User: What is the starting design, and how does it sit on its target?

Target, the exodeoxyribonuclease 7 small subunit from Candidatus Cloacimonadota: MENTNPEELSFEEALKALEEIVDRLSNNANNLDEMLKLYARGVEYLKRCQAKLGEAEARIKILSEELPGKIQEMSNGS

Starting antibody Fv: VH: EVKLVESGGGLVKPGGSLKLSCAASGFNFSSYEMSWIRQTPEKRLEWVATIMPDPDLKYYPDSVKGRFTISKDNARNTLYLQMSSLRSGDTALYYCTRLTLALLGLDVWGQGTTVTVSS VL: DVLMTQTPLSLPVSLGDQASISCRSSQSLTLSSTMTYLEWYLQKPGQSPKLLIYKASNRFSGVPDRFSGSGSGTDFTLKISRVEAEDLGVYYCFQNFYTPATFGSGTKLEIK

Structure prediction before any mutation:
């Protein structure tokens, strides 16, 4: 059985990695092949950030449907 | 089980050509960055080629640029390395490798396939 | 190219000893964040290399806790607290952030 990635990057870690790649592209234009590889790597981190946001949106939708019930329970508990 | 199996190595004369294959199984092949890494007779490890999940995005060191082409067939879960204009310095054990989705670490390696370039 | 310099090239040990392997890069692998782009691999005799450490200090799944990685910037260390027979082989440091991706020359851990 294969373990998944060493550790799935958190949203914050993926965003930080993306920021570092952007900084590298801005400050270090060594050659086109390196810039294209850095860009491609940045796209992969961006995809991970977007996936995490999608997961968060889905979770927020579930919680938003549950919250009115929780508030009602609290007000009835008096 | 996640697995990579290389094939296609052999003995070839200088100036010759050879195509290596790497059969992948047990994971979503199209989603991963894949690379060829070679090990010289002196046991040095050298990066040879990388292909991104987008198969049009390919990268090579200067030592092989223009002579080697990495490619993949997502429908067949197979990675390739087309080598041409082979030199004695290309003699090595060629590994197929997978980069983690976190983009930090080559977590799966095949057993390697040997390429010998000799007169 | 980022040059990865490993020392020593050969490290004879007795079983149970602590071992320490050094890797120096010609460019910083710790940029303006907490991400450090340094990995360690072990190639046991007759086997393919296997990932041990990623992000300089994180053990890959299944790697015993007697392995520890440390360092930042250009200086990195892999330590093995109590060497076992299964730890013998060649250790490589690796960076894959800068192009071309580059390995160190290897450190052979072997019995005295």
């Amino acid at each position: 059985m294969e373990n998944t990635n060493p550790e799935e990057l958190s949203f914050e870690e993926a965003l930080k990695a993306l920021e570092e790649i952007v900084d590298r592209l801005s400050n270090n234009a060594n050659n086109l092949d390196e810039m294209l590889k850095l860009y491609a790597r940045g796209v992969e981190y961006l995809k991970r950030c977007q996936a995490k946001l999608g997961e968060a949106e889905a979770r927020i939708k579930i919680l938003s449907e549950e919250l009115p019930g929780k508030i009602q329970e609290m007000s009835n508990g008096s | 089980e996640v697995k990579l199996v290389e094939s296609g190595g052999g003995l070839v004369k200088p100036g010759g050509s050879l195509k290596l294959s790497c059969a992948a199984s047990g994971f979503n092949f199209s989603s991963y960055e894949m690379s060829w890494i070679r090990q010289t007779p002196e046991k040095r490890l050298e990066w040879v080629a990388t292909i991104m999940p987008d198969p049009d995005l390919k990268y090579y060191p200067d030592s092989v640029k223009g002579r080697f082409t990495i490619s993949k067939d997502n429908a067949r879960n197979t990675l390739y390395l087309q080598m041409s204009s082979l030199r004695s310095g290309d003699t090595a054990l060629y590994y197929c490798t997978r980069l983690t989705l976190a983009l930090l670490g080559l977590d799966v390696w095949g057993q390697g396939t040997t390429v010998t370039v000799s007169s | 190219d980022v040059l990865m310099t490993q020392t020593p090239l050969s490290l004879p040990v007795s079983l149970g000893d602590q071992a320490s392997i050094s890797c120096r890069s010609s460019q910083s692998l710790t940029l303006s964040s907490t991400m450090t782009y340094l990995e360690w691999y072990l190639q046991k005799p007759g086997q393919s290399p296997k990932l041990l450490i990623y992000k300089a200090s994180n053990r890959f799944s299944g790697v015993p806790d007697r392995f520890s990685g440390s360092g930042s910037g250009t200086d990195f260390t892999l330590k093995i607290s109590r060497v076992e027979a299964e730890d013998l082989g060649v250790y490589y440091c690796f960076q894959n952030f800068y192009t071309p991706a580059t390995f160190g020359s290897g450190t052979k851990l072997e019995i005295k």

Reply: All structures and binding outcomes here are computed, not measured. Numbering runs sequentially along each chain, and residues without a chain label are the target's.

The antibody covers a mostly helical surface. Heavy-chain E33 forms a salt bridge with R41, heavy-chain Y59 lies against L36 and K37, and CDR-H3 reaches P6, L9 and E44 to R48. Light-chain N96 hydrogen-bonds to K37 and R41, while light-chain F97 touches I21, R24 and L38. This design is our first reference.

User: How do heavy-chain L103I and light-chain S32D alter recognition?

Reply: Predicted recognition is about unchanged, so the reference stays. Heavy-chain 103 loses E44 and Y45, but heavy-chain L101 takes them over in a shifted pose, perhaps compensating. The new aspartate sits near the like-charged D23.

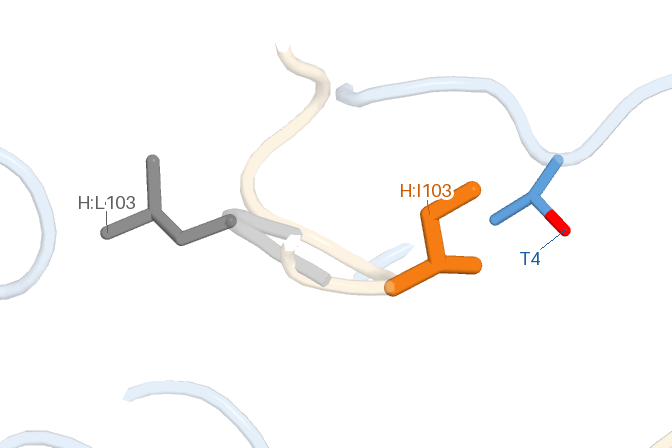
Heavy-chain L103I near target T4, with the old side chain gray, the new one orange and target residues blue. Here and below, any dashes link polar atoms that lie close in one sampled model; some don't hold up in repeat predictions, and the text doesn't count them.

User: True or false: heavy-chain E33K with light-chain N96D would favor binding.

Reply: False; they are predicted to disfavor it, and no reliable pose emerges. Both original residues engage R41. A lysine facing that arginine could be repelled, though neither change is isolated.

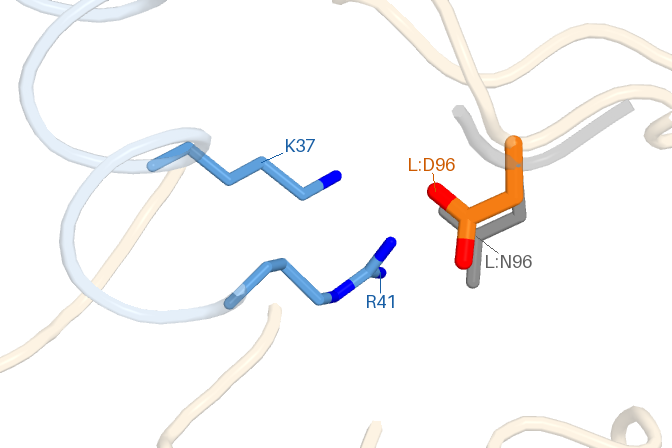
Light-chain N96D, overlaid on the earlier pose, with target K37 and R41.

User: Would heavy-chain Y59I and L101Y with light-chain S33N be preferred over the reference?

Reply: No; neither design is predicted to bind better. The large tyrosine spreads across P6, L9, E44, Y45 and R48, but the isoleucine keeps only K37, and light-chain 33 still has no lasting contact. The pose moves, and gains may offset losses.

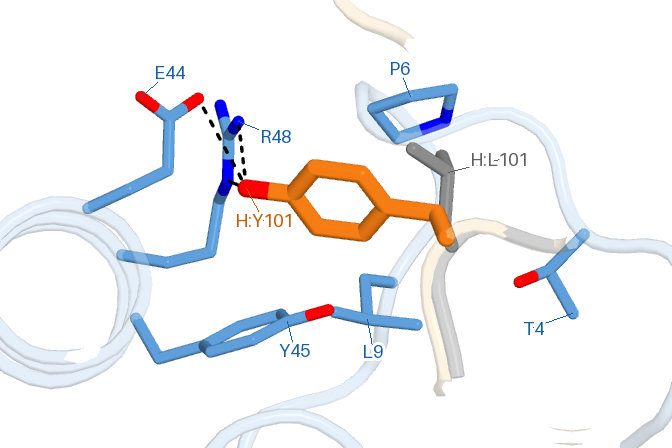
Heavy-chain L101Y with target P6, L9, E44, Y45 and R48.

User: What do light-chain L31F and N96D do to recognition?

Reply: It stays about level in the prediction. The pose shifts, with the phenylalanine against D23, R24 and N27. The aspartate gives up K37 and R41, and its backbone bonds to R24. Light-chain N96D is therefore tolerable in this combination.

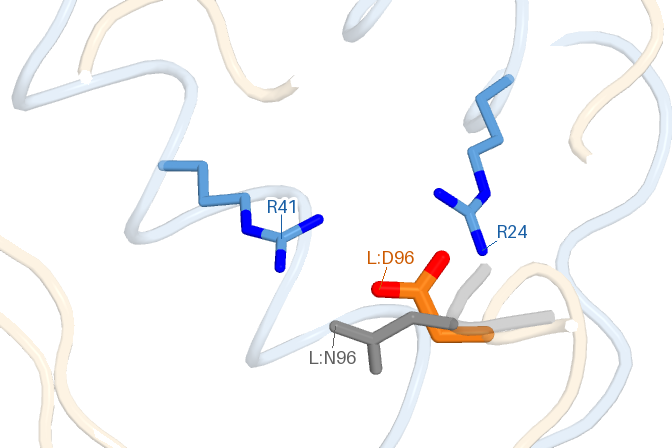
Light-chain N96D with target R24 and R41.

User: True or false: heavy-chain Y59W and A102L with light-chain Y54M would favor binding.

Reply: False; predicted binding is essentially unaffected. In a shifted pose, the tryptophan trades L36 for A40, the leucine adds P6 and a backbone bond to Y45, and the methionine lets go of P6. The extra heavy-chain bulk brings no net gain here.

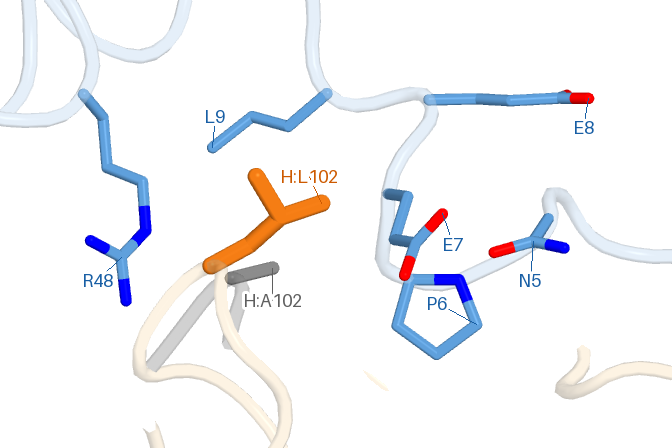
Heavy-chain A102L with target N5 through L9 and R48.

User: Would heavy-chain E33Q with light-chain S32R and F60W be preferred?

Reply: No, the reference is predicted to bind better, and the variant has no dependable pose. Glutamine lacks the charge that pairs with R41, a plausible cause, but the light-chain changes near E20 and P6 may also contribute.

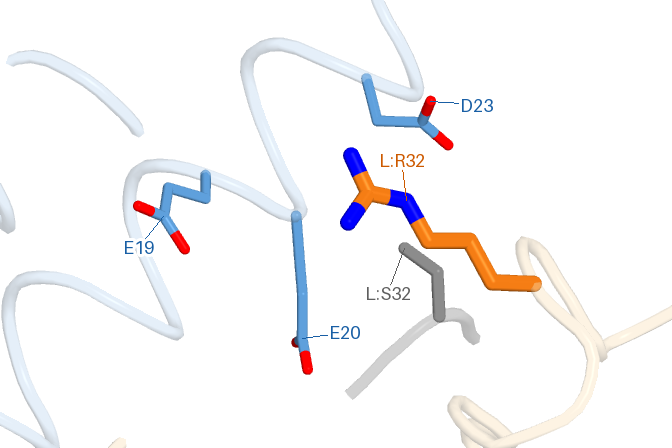
Light-chain S32R with target E19, E20 and D23.

User: How does heavy-chain Y59F alter recognition?

Reply: Predicted recognition improves, making this the new reference. Removing the hydroxyl costs a hydrogen bond to the L36 backbone, yet the ring still rests on L36 and K37, and light-chain T99 gains a bond to K37. A nonpolar ring may better suit the leucine and the lysine's hydrocarbon stem.

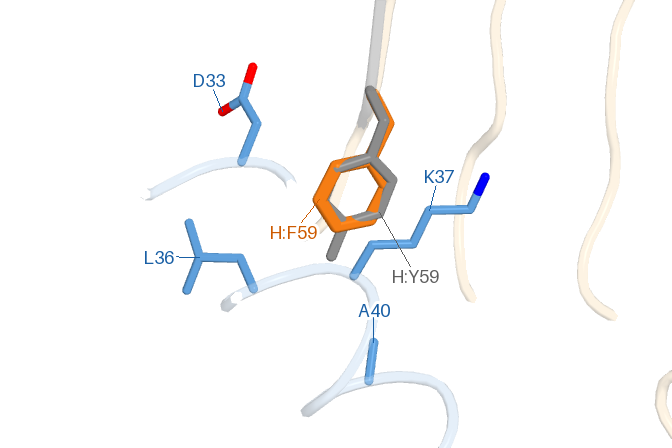
Heavy-chain Y59F with target D33, L36, K37 and A40.

User: True or false: heavy-chain M52V, P53I and L103R would favor binding.

Reply: False; expected binding is about the same. The valine only grazes A40, the isoleucine leaves E44, and the arginine swaps packing for a backbone bond to R41. As the pose moves, heavy-chain E33 loses its salt bridge while heavy-chain D54 gains one with K47, possibly compensating.

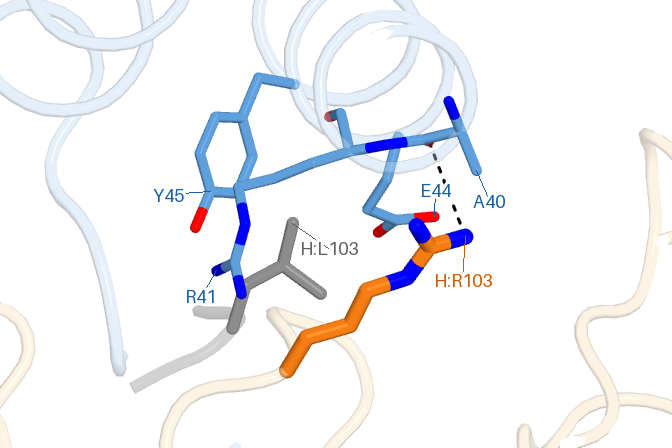
Heavy-chain L103R with target A40, R41, E44 and Y45.

User: Would heavy-chain T100S with light-chain T99N be preferred?

Reply: Yes, this variant is predicted to bind better and becomes the reference. The pose shifts, and the asparagine keeps the K37 hydrogen bond while also settling against E34 and K37. The serine loses a marginal touch on E7. The amide's reach may help, but the two changes share the result.

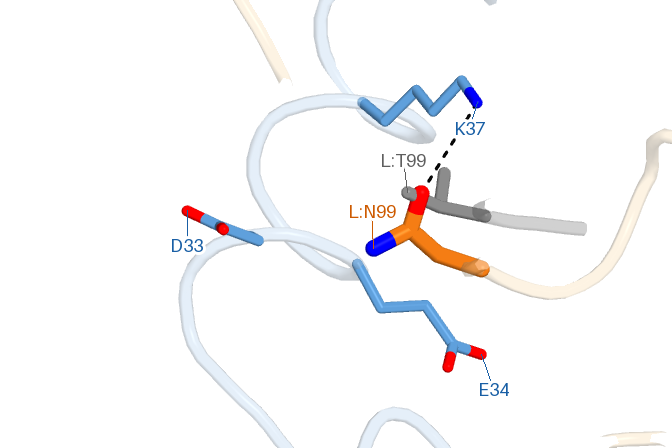
Light-chain T99N with target D33, E34 and K37.

User: How do heavy-chain S31A and F59H affect recognition?

Reply: It worsens in the prediction. Histidine still contacts L36 and K37, and alanine loses only a faint touch on E44. A more polar ring may suit that patch less well, though the contacts do not settle the cause.

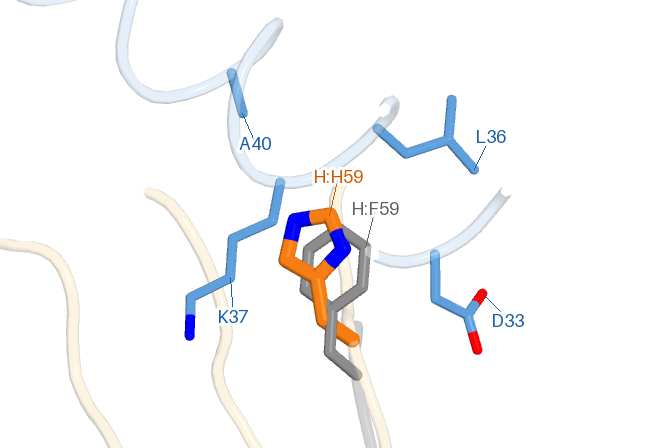
Heavy-chain F59H with target D33, L36, K37 and A40.

User: True or false: light-chain Y37F would favor binding.

Reply: False; predicted binding hardly moves. The tyrosine only brushes E20 in the current reference, and the phenylalanine only brushes R41, so the hydroxyl seems dispensable. Elsewhere, contacts with R41 are traded for ones with R24 and E34.

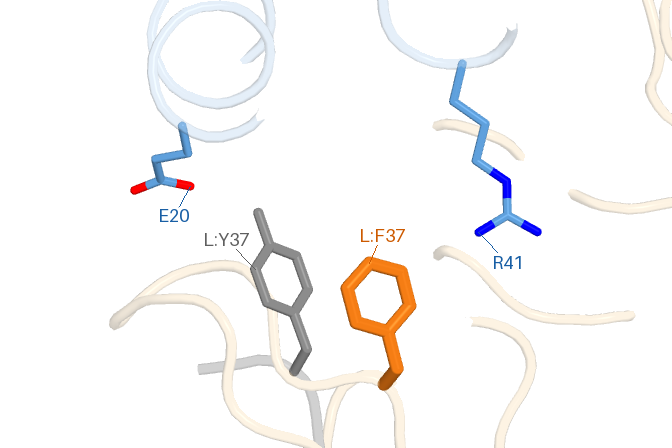
Light-chain Y37F with target E20 and R41.

User: Would heavy-chain E33N, F59Y and L103M be preferred?

Reply: No, the reference is predicted to bind far better, and the variant finds no trustworthy pose. The charge facing R41 is gone and the hydroxyl returns beside L36; either could hurt. The replaced leucine has only slight contact with P6.

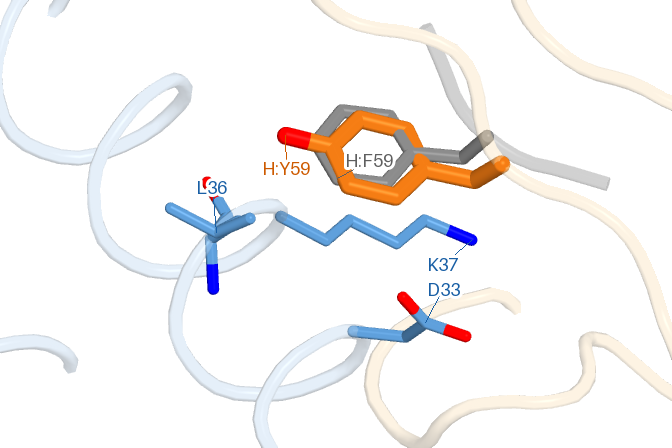
Heavy-chain F59Y with target D33, L36 and K37.

User: How does heavy-chain D54N with light-chain Y98F and P100T alter recognition?

Reply: Predicted recognition improves, and all three carry into the new reference. Light-chain 98 leaves R24 and bonds to K37 through its backbone, while heavy-chain M52 and light-chain N96 also gain K37. The other two changed positions have no stable target contact before or after. CDR-L3 may sit better around K37, but no single change can be credited.

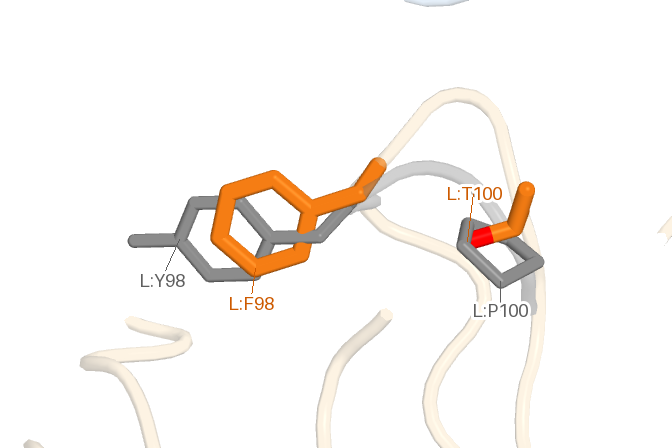
Light-chain Y98F and P100T, with no target residue near enough to be drawn.

User: True or false: heavy-chain F59Y alone would favor binding.

Reply: False; it is predicted to disfavor binding. Tyrosine keeps K37 but loses L36, and light-chain N99 loses its bond to the E34 backbone. This single reversal again suggests that the ring fits better without a hydroxyl.

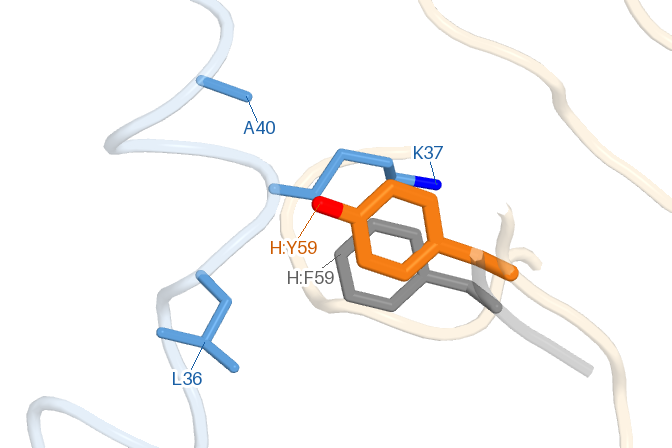
Heavy-chain F59Y with target L36, K37 and A40.

User: Would light-chain L31D and N99E be preferred?

Reply: No, the reference is expected to bind better. Aspartate replaces leucine's packing on E20 with a nearby like charge. Asparagine bonds to the backbone of D33, E34, L36 and K37, whereas glutamate keeps only the last two. Repulsion and the loss of the amide's hydrogen-bond donor are both plausible causes.

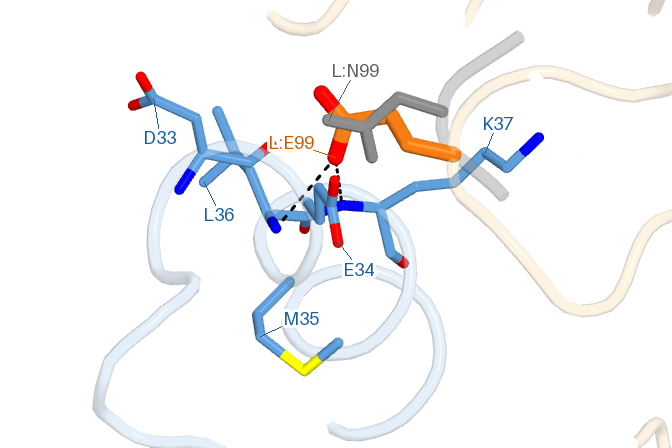
Light-chain N99E with target D33 through K37.

User: How does light-chain A101I alter recognition?

Reply: Predicted recognition is far worse. Both side chains only skim K37, so the contacts do not explain the drop. The branched isoleucine might disturb the shape of CDR-L3.

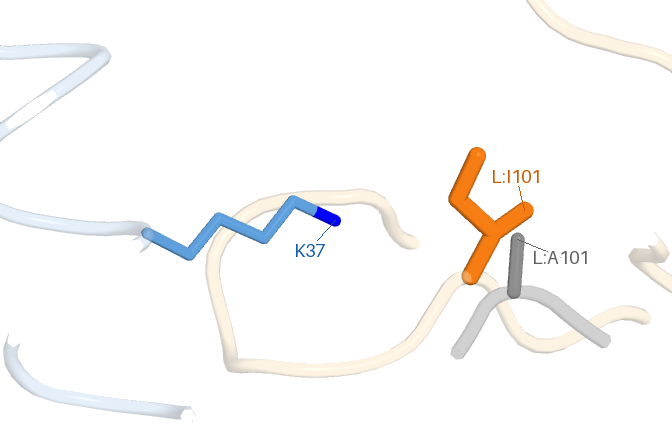
Light-chain A101I with target K37.

User: Which design stands best overall?

Reply: The one carrying heavy-chain D54N, Y59F and T100S with light-chain Y98F, T99N and P100T. It is predicted to bind far better than the start, with moderate confidence in the interface.

Its sequence: VH: EVKLVESGGGLVKPGGSLKLSCAASGFNFSSYEMSWIRQTPEKRLEWVATIMPNPDLKFYPDSVKGRFTISKDNARNTLYLQMSSLRSGDTALYYCTRLSLALLGLDVWGQGTTVTVSS VL: DVLMTQTPLSLPVSLGDQASISCRSSQSLTLSSTMTYLEWYLQKPGQSPKLLIYKASNRFSGVPDRFSGSGSGTDFTLKISRVEAEDLGVYYCFQNFFNTATFGSGTKLEIK

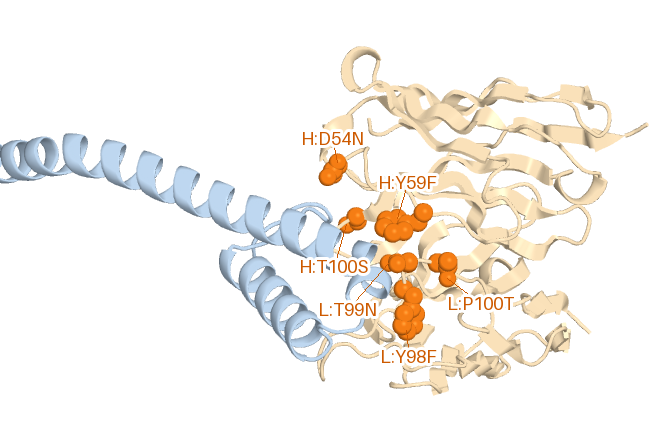
The final complex, with the target pale blue, the binder pale orange and side chains that differ from the start as orange spheres.

User: What does this target want from a binder?

Reply: The predictions favor an interface centered on L36, K37 and R41. The best-supported preference is phenylalanine at heavy-chain 59, a nonpolar ring against L36 and K37. They also favor keeping heavy-chain E33 opposite R41: every variant replacing it fares worse, although each carries other changes.

The best model places small amides on this helix, with light-chain N96 bonding to K37 and R41, and light-chain N99 to the backbone between D33 and K37. Hydrophobic side chains flank them: light-chain L31 on E20 and R24, light-chain F97 on L38, and heavy-chain L101 along R41 to R48. Heavy-chain 101 to 103 tolerate several combined changes.

The predictions argue against a hydroxyl on heavy-chain 59 and against enlarging light-chain A101 to isoleucine. More tentatively, they disfavor histidine at heavy-chain 59 and acidic residues at light-chain 31 and 99 together, facing the target's own acidic E20 and E34.